Nanobody design against a Sphingomonadaceae LuxR-type domain

The target is an HTH luxR-type domain-containing protein from Sphingomonadaceae.

Target sequence: MAASQVASLTPRQRDVLQGMLAGLLNKQIAFSLGISEKTVKMHRAQLMLSLQTGTTAATVRVAVEAAFAPLFTRDHK

Starting nanobody, numbered sequentially: EVQLVESGGGLVQPGGSLRLSCAASGRLTNIVIMGWYRQAPGKGRELVAGIVSPGGITGYADSVKGRFTISRDNAKNTLYLQMNSLRPEDTAVYYCAFADLGSGSLFTGEFDYWGQGTLVTVSS

A model of the two together, with the target as the first chain:
Amino acid sequence: MAASQVASLTPRQRDVLQGMLAGLLNKQIAFSLGISEKTVKMHRAQLMLSLQTGTTAATVRVAVEAAFAPLFTRDHK
Amino acid sequence: EVQLVESGGGLVQPGGSLRLSCAASGRLTNIVIMGWYRQAPGKGRELVAGIVSPGGITGYADSVKGRFTISRDNAKNTLYLQMNSLRPEDTAVYYCAFADLGSGSLFTGEFDYWGQGTLVTVSS
């Protein structure tokens, strides 16, 4: 499930994922987080492996599902 | 620091509409994550709708999808929630929340800045 996949990421990987969701460039993500652009690229690669996604679009879809998954099930189990 | 003030809540009959506003002031330059949350009596706070900037991607809880619309007026620094086809289960205190990229999370509901809340009551 998308929520559990995102929960398995490190806090910094989730921060980068939120930047991708916002449509920020790597430079903008780096500036906002106070880290290097090289470090952002590393986090992007690692989180995409963890989420088993091959594109930014697929990664963003997982992020949207994860952000809203606790509220979206019709059976609350 | 960022200050958020909600308005637009009230009493409305089922099927009615309300538009909530969240006026933001202060240092907004790094705010990228914005959301509307609600808390019904005896329940936890839940995410209703979110919007991220600058890309403008929005998301909605299934219970409100198709009925509620989140939007932002960048010129006025105001976040909106248009609520149509209201139901009694939408009764709650609605809160807006803003965060910087690294300090808040749509995934956890941890936000730096919260409004005071505006009550929405949907009752016949």
């Amino acid at each position: 499930m998308a929520a559990s996949q995102v929960a398995s990421l490190t806090p910094r990987q989730r921060d980068v994922l939120q930047g991708m969701l916002a449509g920020l460039l790597n430079k903008q993500i780096a500036f906002s987080l106070g880290i290097s652009e090289k470090t952002v690229k590393m986090h992007r690669a690692q989180l995409m492996l963890s989420l088993q996604t091959g594109t930014t679009a697929a990664t963003v879809r997982v992020a949207v599902e994860a952000a809203f998954a606790p509220l979206f099930t019709r059976d609350h189990k | 620091e960022v200050q958020l003030v909600e308005s637009g809540g009230g009493l409305v009959q089922p099927g009615g509409s309300l538009r909530l506003s969240c006026a933001a002031s202060g240092r907004l330059t790094n705010i990228v994550i914005m959301g509307w949350y609600r808390q019904a009596p005896g329940k936890g706070r839940e995410l209703v709708a979110g919007i991220v900037s600058p890309g403008g991607i929005t998301g909605y809880a299934d219970s409100v999808k198709g009925r509620f619309t989140i939007s932002r007026d960048n010129a006025k620094n105001t976040l909106y929630l248009q609520m149509n086809s209201l139901r009694p289960e939408d009764t709650a205190v609605y809160y807006c929340a803003f965060a910087d990229l690294g300090s808040g999370s749509l995934f956890t509901g941890e936000f730096d800045y919260w409004g005071q809340g505006t009550l929405v009551t949907v009752s016949s």

All structures and binding outcomes here are computed predictions, with no measurements behind them.

Round 1. Effect of Thr108→Arg in the binder's CDR3 on predicted binding: comparable to the starting design, our first reference. Neither threonine nor arginine makes a steady target contact, so the added charge seems to have no partner. Thr108 stays.

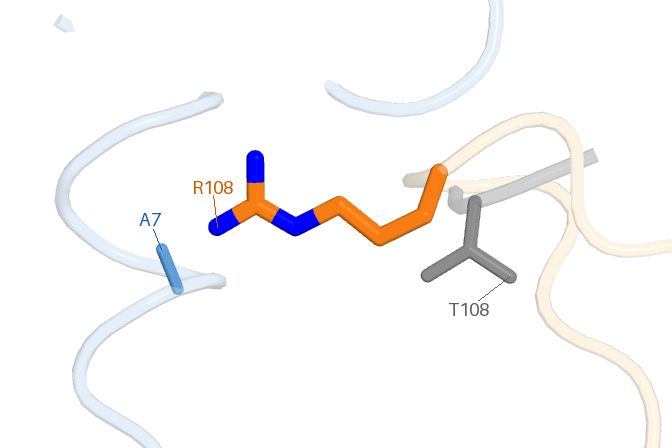
Thr108→Arg near target Ala7, with the old side chain in gray, the new one in orange and the target in blue. These views use one predicted model apiece and draw its polar contacts as dashes; some don't hold up in repeat predictions, and the text doesn't count them.

Round 2. Relative to the reference, Leu101→Phe in CDR3 is predicted to bind about the same. The ring keeps leucine's packing against target Gln18, Gly19, Ser32 and Leu33, trades Ile29 for Leu24, and loses the backbone hydrogen bond to Gln18. Binder Ile31 also reaches target Leu24, while binder Phe107 swaps target Ala66 for Leu21. Gains and losses appear to cancel, and Leu101 stays.

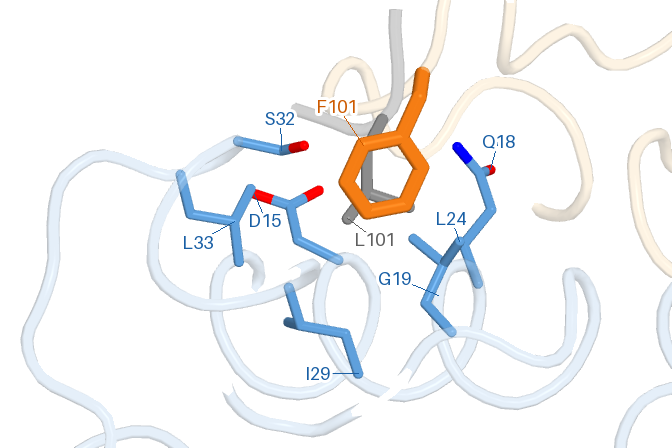
Leu101→Phe among target Gln18, Gly19, Leu24, Ile29, Ser32 and Leu33.

Round 3. Leu106→Val in CDR3, against the reference: predicted worse. Leucine's backbone hydrogen-bonds to target Gln18, whereas the variant cannot be placed reliably on the target. The shorter side chain may support this stretch of loop less well, though there are no new contacts to check. We keep Leu106.

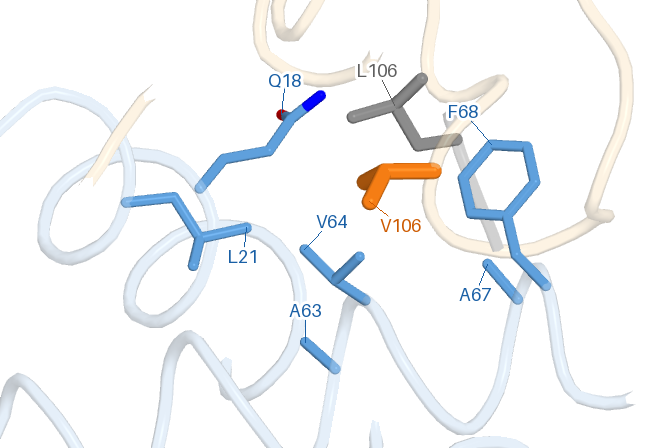
Leu106→Val with target Gln18, Leu21, Ala67 and Phe68.

Round 4. Leu101→Gln + Leu106→Phe in CDR3 is expected to lower affinity. Both leucines make backbone hydrogen bonds to target Gln18, and the variant has no trustworthy binding mode. A polar amide may suit the largely nonpolar patch around target Ile29 and Leu33 poorly, or the ring at 106 may crowd the loop. Neither mutation is kept.

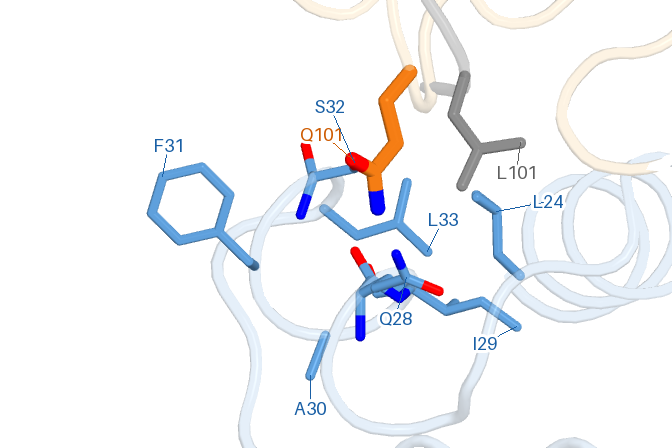
Leu101→Gln laid onto the reference pose, near target Leu24, Ile29, Ser32 and Leu33.

Round 5. With Ile33→Met + Val52→Ile + Leu106→Ile in the binder, one in each CDR, predicted affinity rises. Residue 33 moves from target Gln18 to Phe68. Residue 52 keeps target Leu21 and exchanges Ala22 for Phe68. Ile106 retains the backbone bond to Gln18 and adds packing on Gln18 and Ala67, while binder Ile57 gains target Val64 and Phe68.

There are losses too: binder Leu47 leaves target Phe68, binder Pro54 leaves target Leu24, and binder Gly55 loses its backbone bond to target Ala22. Better coverage of the hydrophobic surface around Phe68 plausibly outweighs them, though no single mutation can take the credit. This variant becomes the reference.

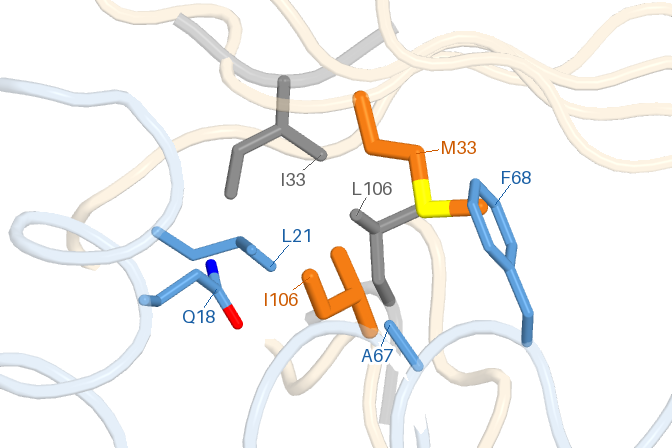
Leu106→Ile and Ile33→Met with target Gln18, Leu21, Ala67 and Phe68.

Round 6. In our screen, Ser105→Asp + Thr108→Arg in CDR3 is predicted to strengthen binding. Serine only grazes target Arg14 and Gln18, but aspartate forms a salt bridge with Arg14. Arg108 brings a like charge close to that same arginine, and binder Ile57 slips off target Phe68. Since Thr108→Arg alone was neutral in an earlier background, the salt bridge is the likelier source of the gain. Both mutations enter the reference.

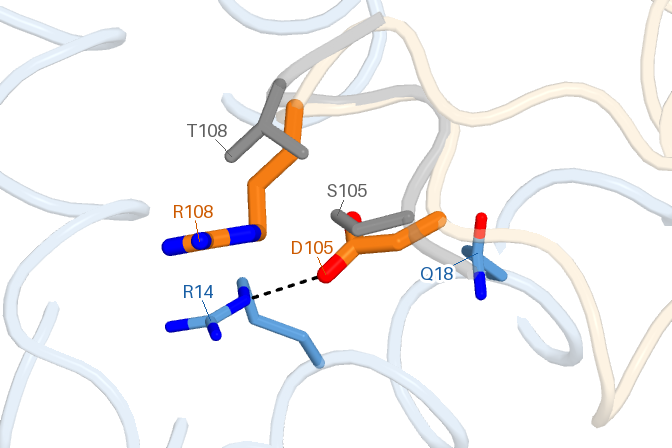
Ser105→Asp and Thr108→Arg beside target Arg14 and Gln18.

Round 7. Effect of Ile57→Arg + Asp105→Ser on predicted binding: greatly reduced. No reliable complex emerges. In CDR2, a charged side chain replaces the isoleucine resting on target Val64. In CDR3, serine removes the charge that pairs with target Arg14 while binder Arg108 remains. Either could be costly, and the reference stands.

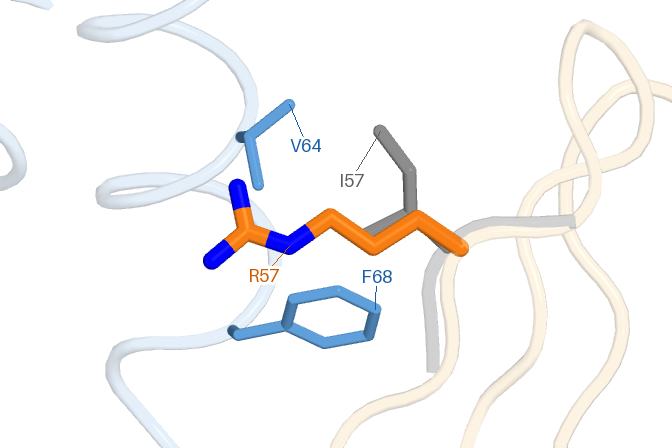
Ile57→Arg laid onto the reference pose, near target Val64 and Phe68.

Round 8. Relative to the reference, Ile51→Leu + Asp105→Glu is predicted to bind far worse. CDR2 residue 51 goes from brushing target Phe68 to brushing Phe72. Glu105 keeps the negative charge but has no steady contact, so the Arg14 salt bridge is gone. The binder shifts, with its Leu101 leaving target Gly19 and its Ile106 leaving target Ala67. Glutamate's extra length may spoil the geometry, although Leu51 could also drive the shift. Both are dropped.

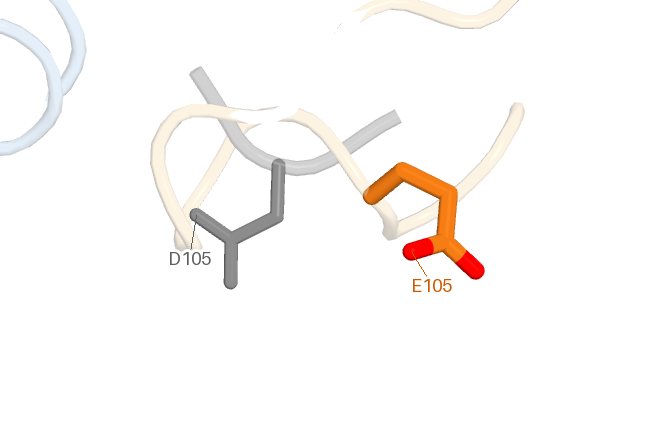
Asp105→Glu with the old binder laid onto the new pose, and no target residue close enough to draw.

Round 9. Ala99→Leu in CDR3, against the reference: predicted far worse. Alanine has no steady target contact, yet the leucine variant cannot be docked with confidence. The contacts do not explain this; perhaps a larger side chain at the base of the loop disturbs its shape. Ala99 stays.

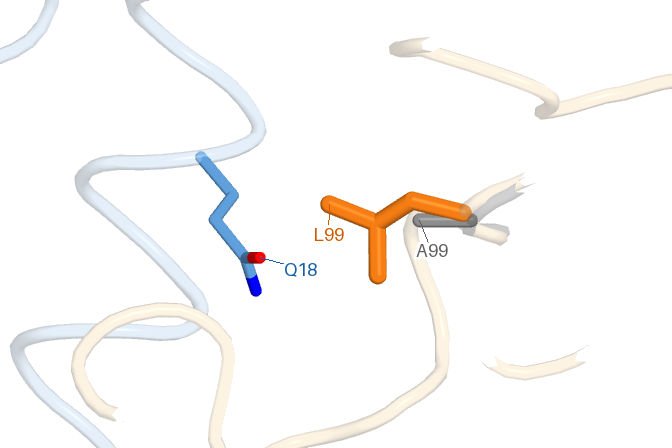
Ala99→Leu laid onto the reference pose, near target Gln18.

Round 10. Val32→Asn + Met33→Trp + Gly104→Val in the binder is expected to lower affinity sharply. In the reference, CDR1's Val32 lies against target Gln18 and Ala22, its Met33 against target Phe68, and CDR3's Gly104 makes a backbone bond to Gln18. The variant has no dependable pose. Added polarity at 32, bulk at 33 and lost backbone freedom at 104 are all possible causes. None is kept.

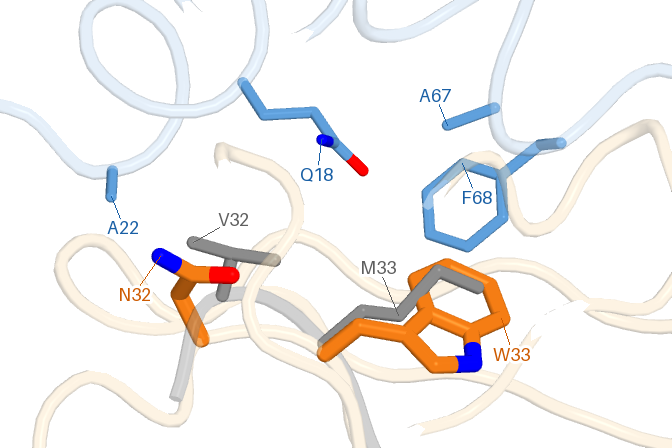
Val32→Asn and Met33→Trp laid onto the reference pose, with target Gln18, Ala22, Ala67 and Phe68.

Round 11. With Ile52→Leu + Gly102→Pro + Phe107→Leu in the binder, predicted affinity holds. Leu52 adds target Val64 to Leu21 and Phe68, and residue 102 still only skims the target. Leu107 keeps the ring's contacts with target Val6, Arg14, Leu17, Gln18 and Ala63 but falls short of Ala66 and Ala67.

Elsewhere, binder Met33 picks up target Ala67, Ile57 regains target Phe68, Val32 trades target Ala22 for Leu21, and Leu101 loses target Gln18 and Gly19. The hydrophobic packing seems redistributed without net benefit, so the reference is unchanged.

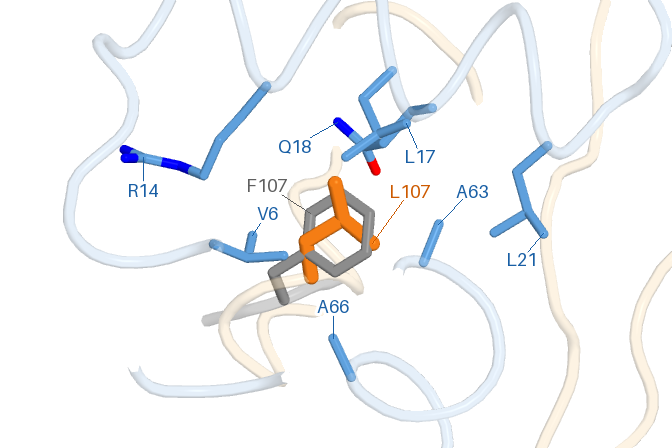
Phe107→Leu among target Val6, Arg14, Leu17, Gln18, Ala63 and Ala66.

Round 12. In our screen, Asp112→Gly in CDR3 is predicted to strengthen binding. Neither residue contacts the target steadily, so the effect is presumably indirect, perhaps through a change in how the loop settles. Binder Leu101 now packs on target Ile29, framework Glu46 forms a salt bridge with target Arg74, and binder Val32 loses target Ala22. Gly112 enters the reference.

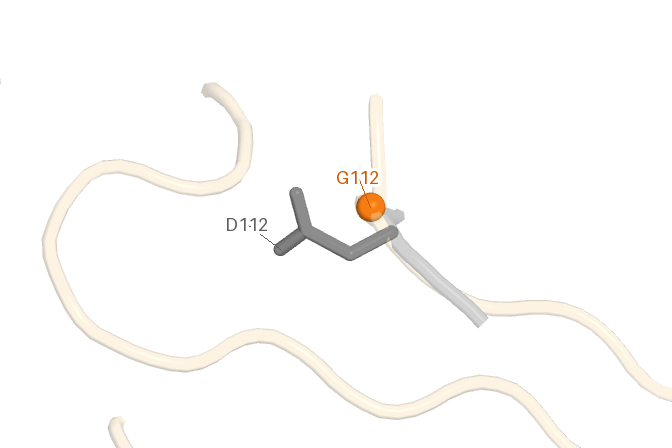
Asp112→Gly, with no target residue close enough to draw.

Round 13. Effect of Ser53→Ile + Asp105→Asn + Arg108→Ser on predicted binding: greatly reduced. In CDR2, Ile53 gains only a glancing approach to target Leu21 and Ala22. Asn105, similar in size to aspartate but neutral, loses the salt bridge with target Arg14, and the bridge from binder Glu46 to target Arg74 also disappears. Ser108 removes the like charge near Arg14 without rescuing the variant. As in rounds 7 and 8, losing Asp105 accompanies a large drop, always alongside other mutations. The reference stands.

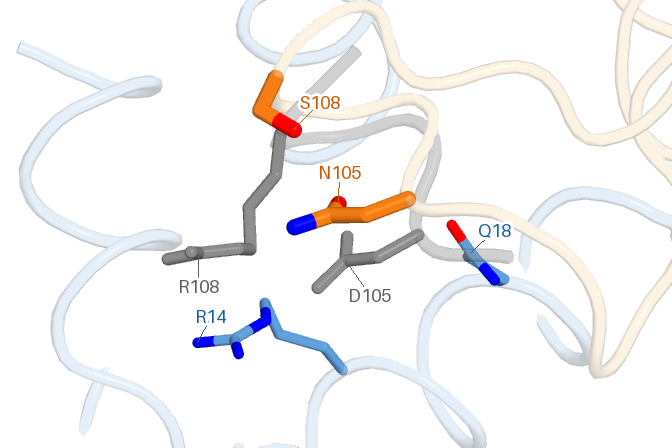
Asp105→Asn and Arg108→Ser beside target Arg14 and Gln18.

Round 14. Relative to the reference, Pro54→Ile in CDR2 is predicted to bind better. Proline packs on target Ala22 alone. Isoleucine reaches target Leu21, Gly23 and Val60 and makes a backbone-to-backbone hydrogen bond with Leu21, plausibly using the amide hydrogen that proline lacks. Binder Ser53 takes over Ala22, and binder Phe107 adds Leu21. Framework Leu47 leaves target Pro70 and the Glu46 bridge to target Arg74 is lost, so that bridge appears dispensable. Ile54 enters the reference.

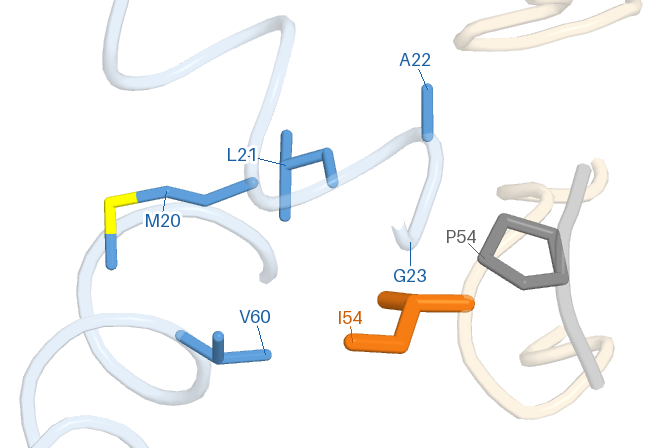
Pro54→Ile with target Leu21, Ala22, Gly23 and Val60.

Round 15. Val32→Arg + Ile52→Leu, against the reference: predicted far worse. Arg32 in CDR1 hydrogen-bonds to target Gln18 but trades Leu21 for Ala22. Leu52 keeps the same partners as isoleucine. In CDR2, Ser53 loses target Ala22, and Ile54 loses both target Gly23 and its backbone bond to Leu21. Leu52 was tolerated within round 11, so suspicion falls on the long, charged arginine unsettling the neighboring loop. Neither is kept.

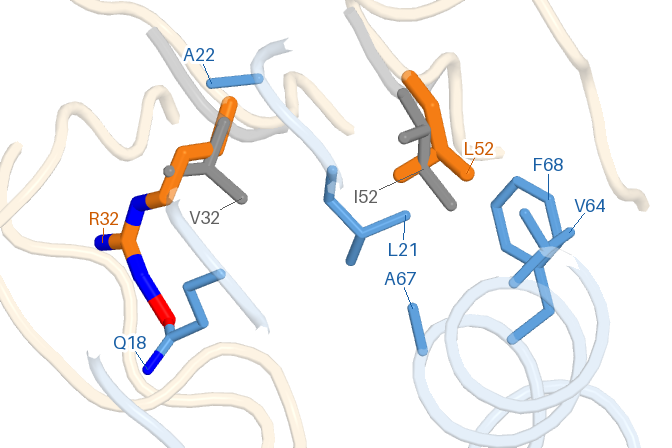
Ile52→Leu and Val32→Arg with target Gln18, Leu21, Ala22, Val64 and Phe68.

Round 16. Gly59→Val in CDR2 is expected to lower affinity. Glycine lies only loosely against target Phe68 and Leu71, whereas valine packs on both and on Phe72, and binder Leu47 regains Phe68. The added contacts do not explain the decline; the site may be too tight for a branched side chain. Gly59 stays.

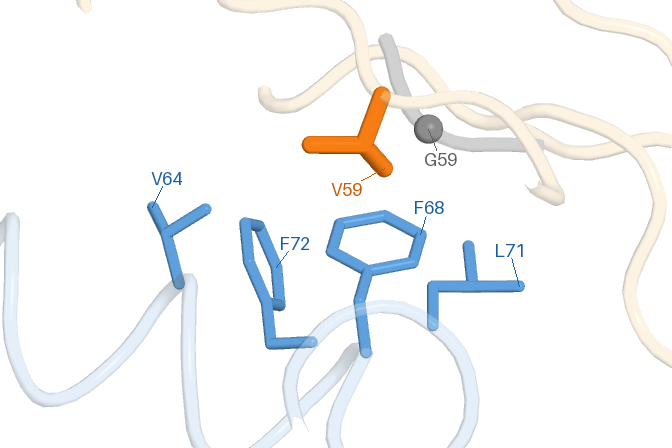
Gly59→Val with target Val64, Phe68, Leu71 and Phe72.

The best design is the round 14 variant, carrying Ile33→Met + Val52→Ile + Pro54→Ile + Ser105→Asp + Leu106→Ile + Thr108→Arg + Asp112→Gly. It is predicted to bind far better than the start, with a confidently modelled interface.

Final sequence: EVQLVESGGGLVQPGGSLRLSCAASGRLTNIVMMGWYRQAPGKGRELVAGIISIGGITGYADSVKGRFTISRDNAKNTLYLQMNSLRPEDTAVYYCAFADLGSGDIFRGEFGYWGQGTLVTVSS

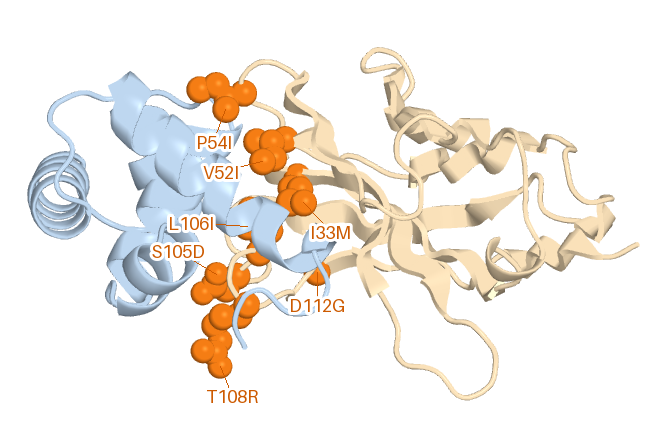
The final complex, with the target in pale blue, the binder in pale orange and side chains that differ from the start as orange spheres.

For this target, the predictions favor a mostly hydrophobic binder face with a few well-placed polar links. Aliphatic side chains at binder positions 32, 33, 52, 54 and 57 cover target Leu21, Val60, Val64 and Phe68, with position 54 also offering a backbone hydrogen bond to Leu21. In CDR3, a large nonpolar residue at 101 meets target Ile29 and Leu33, and another at 107 lies among target Val6, Leu17 and Ala63. The backbones of binder Gly104 and Ile106 hold target Gln18, and aspartate at 105 pairs with target Arg14. Glycine is preferred to aspartate at 112, away from the interface.

The predictions disfavor enlarging binder Ala99 or Gly59 and shortening residue 106 to valine. On evidence from combined mutations only, they also argue against replacing Asp105, even with glutamate or asparagine, and against polar or charged side chains at 32, 57 and 101.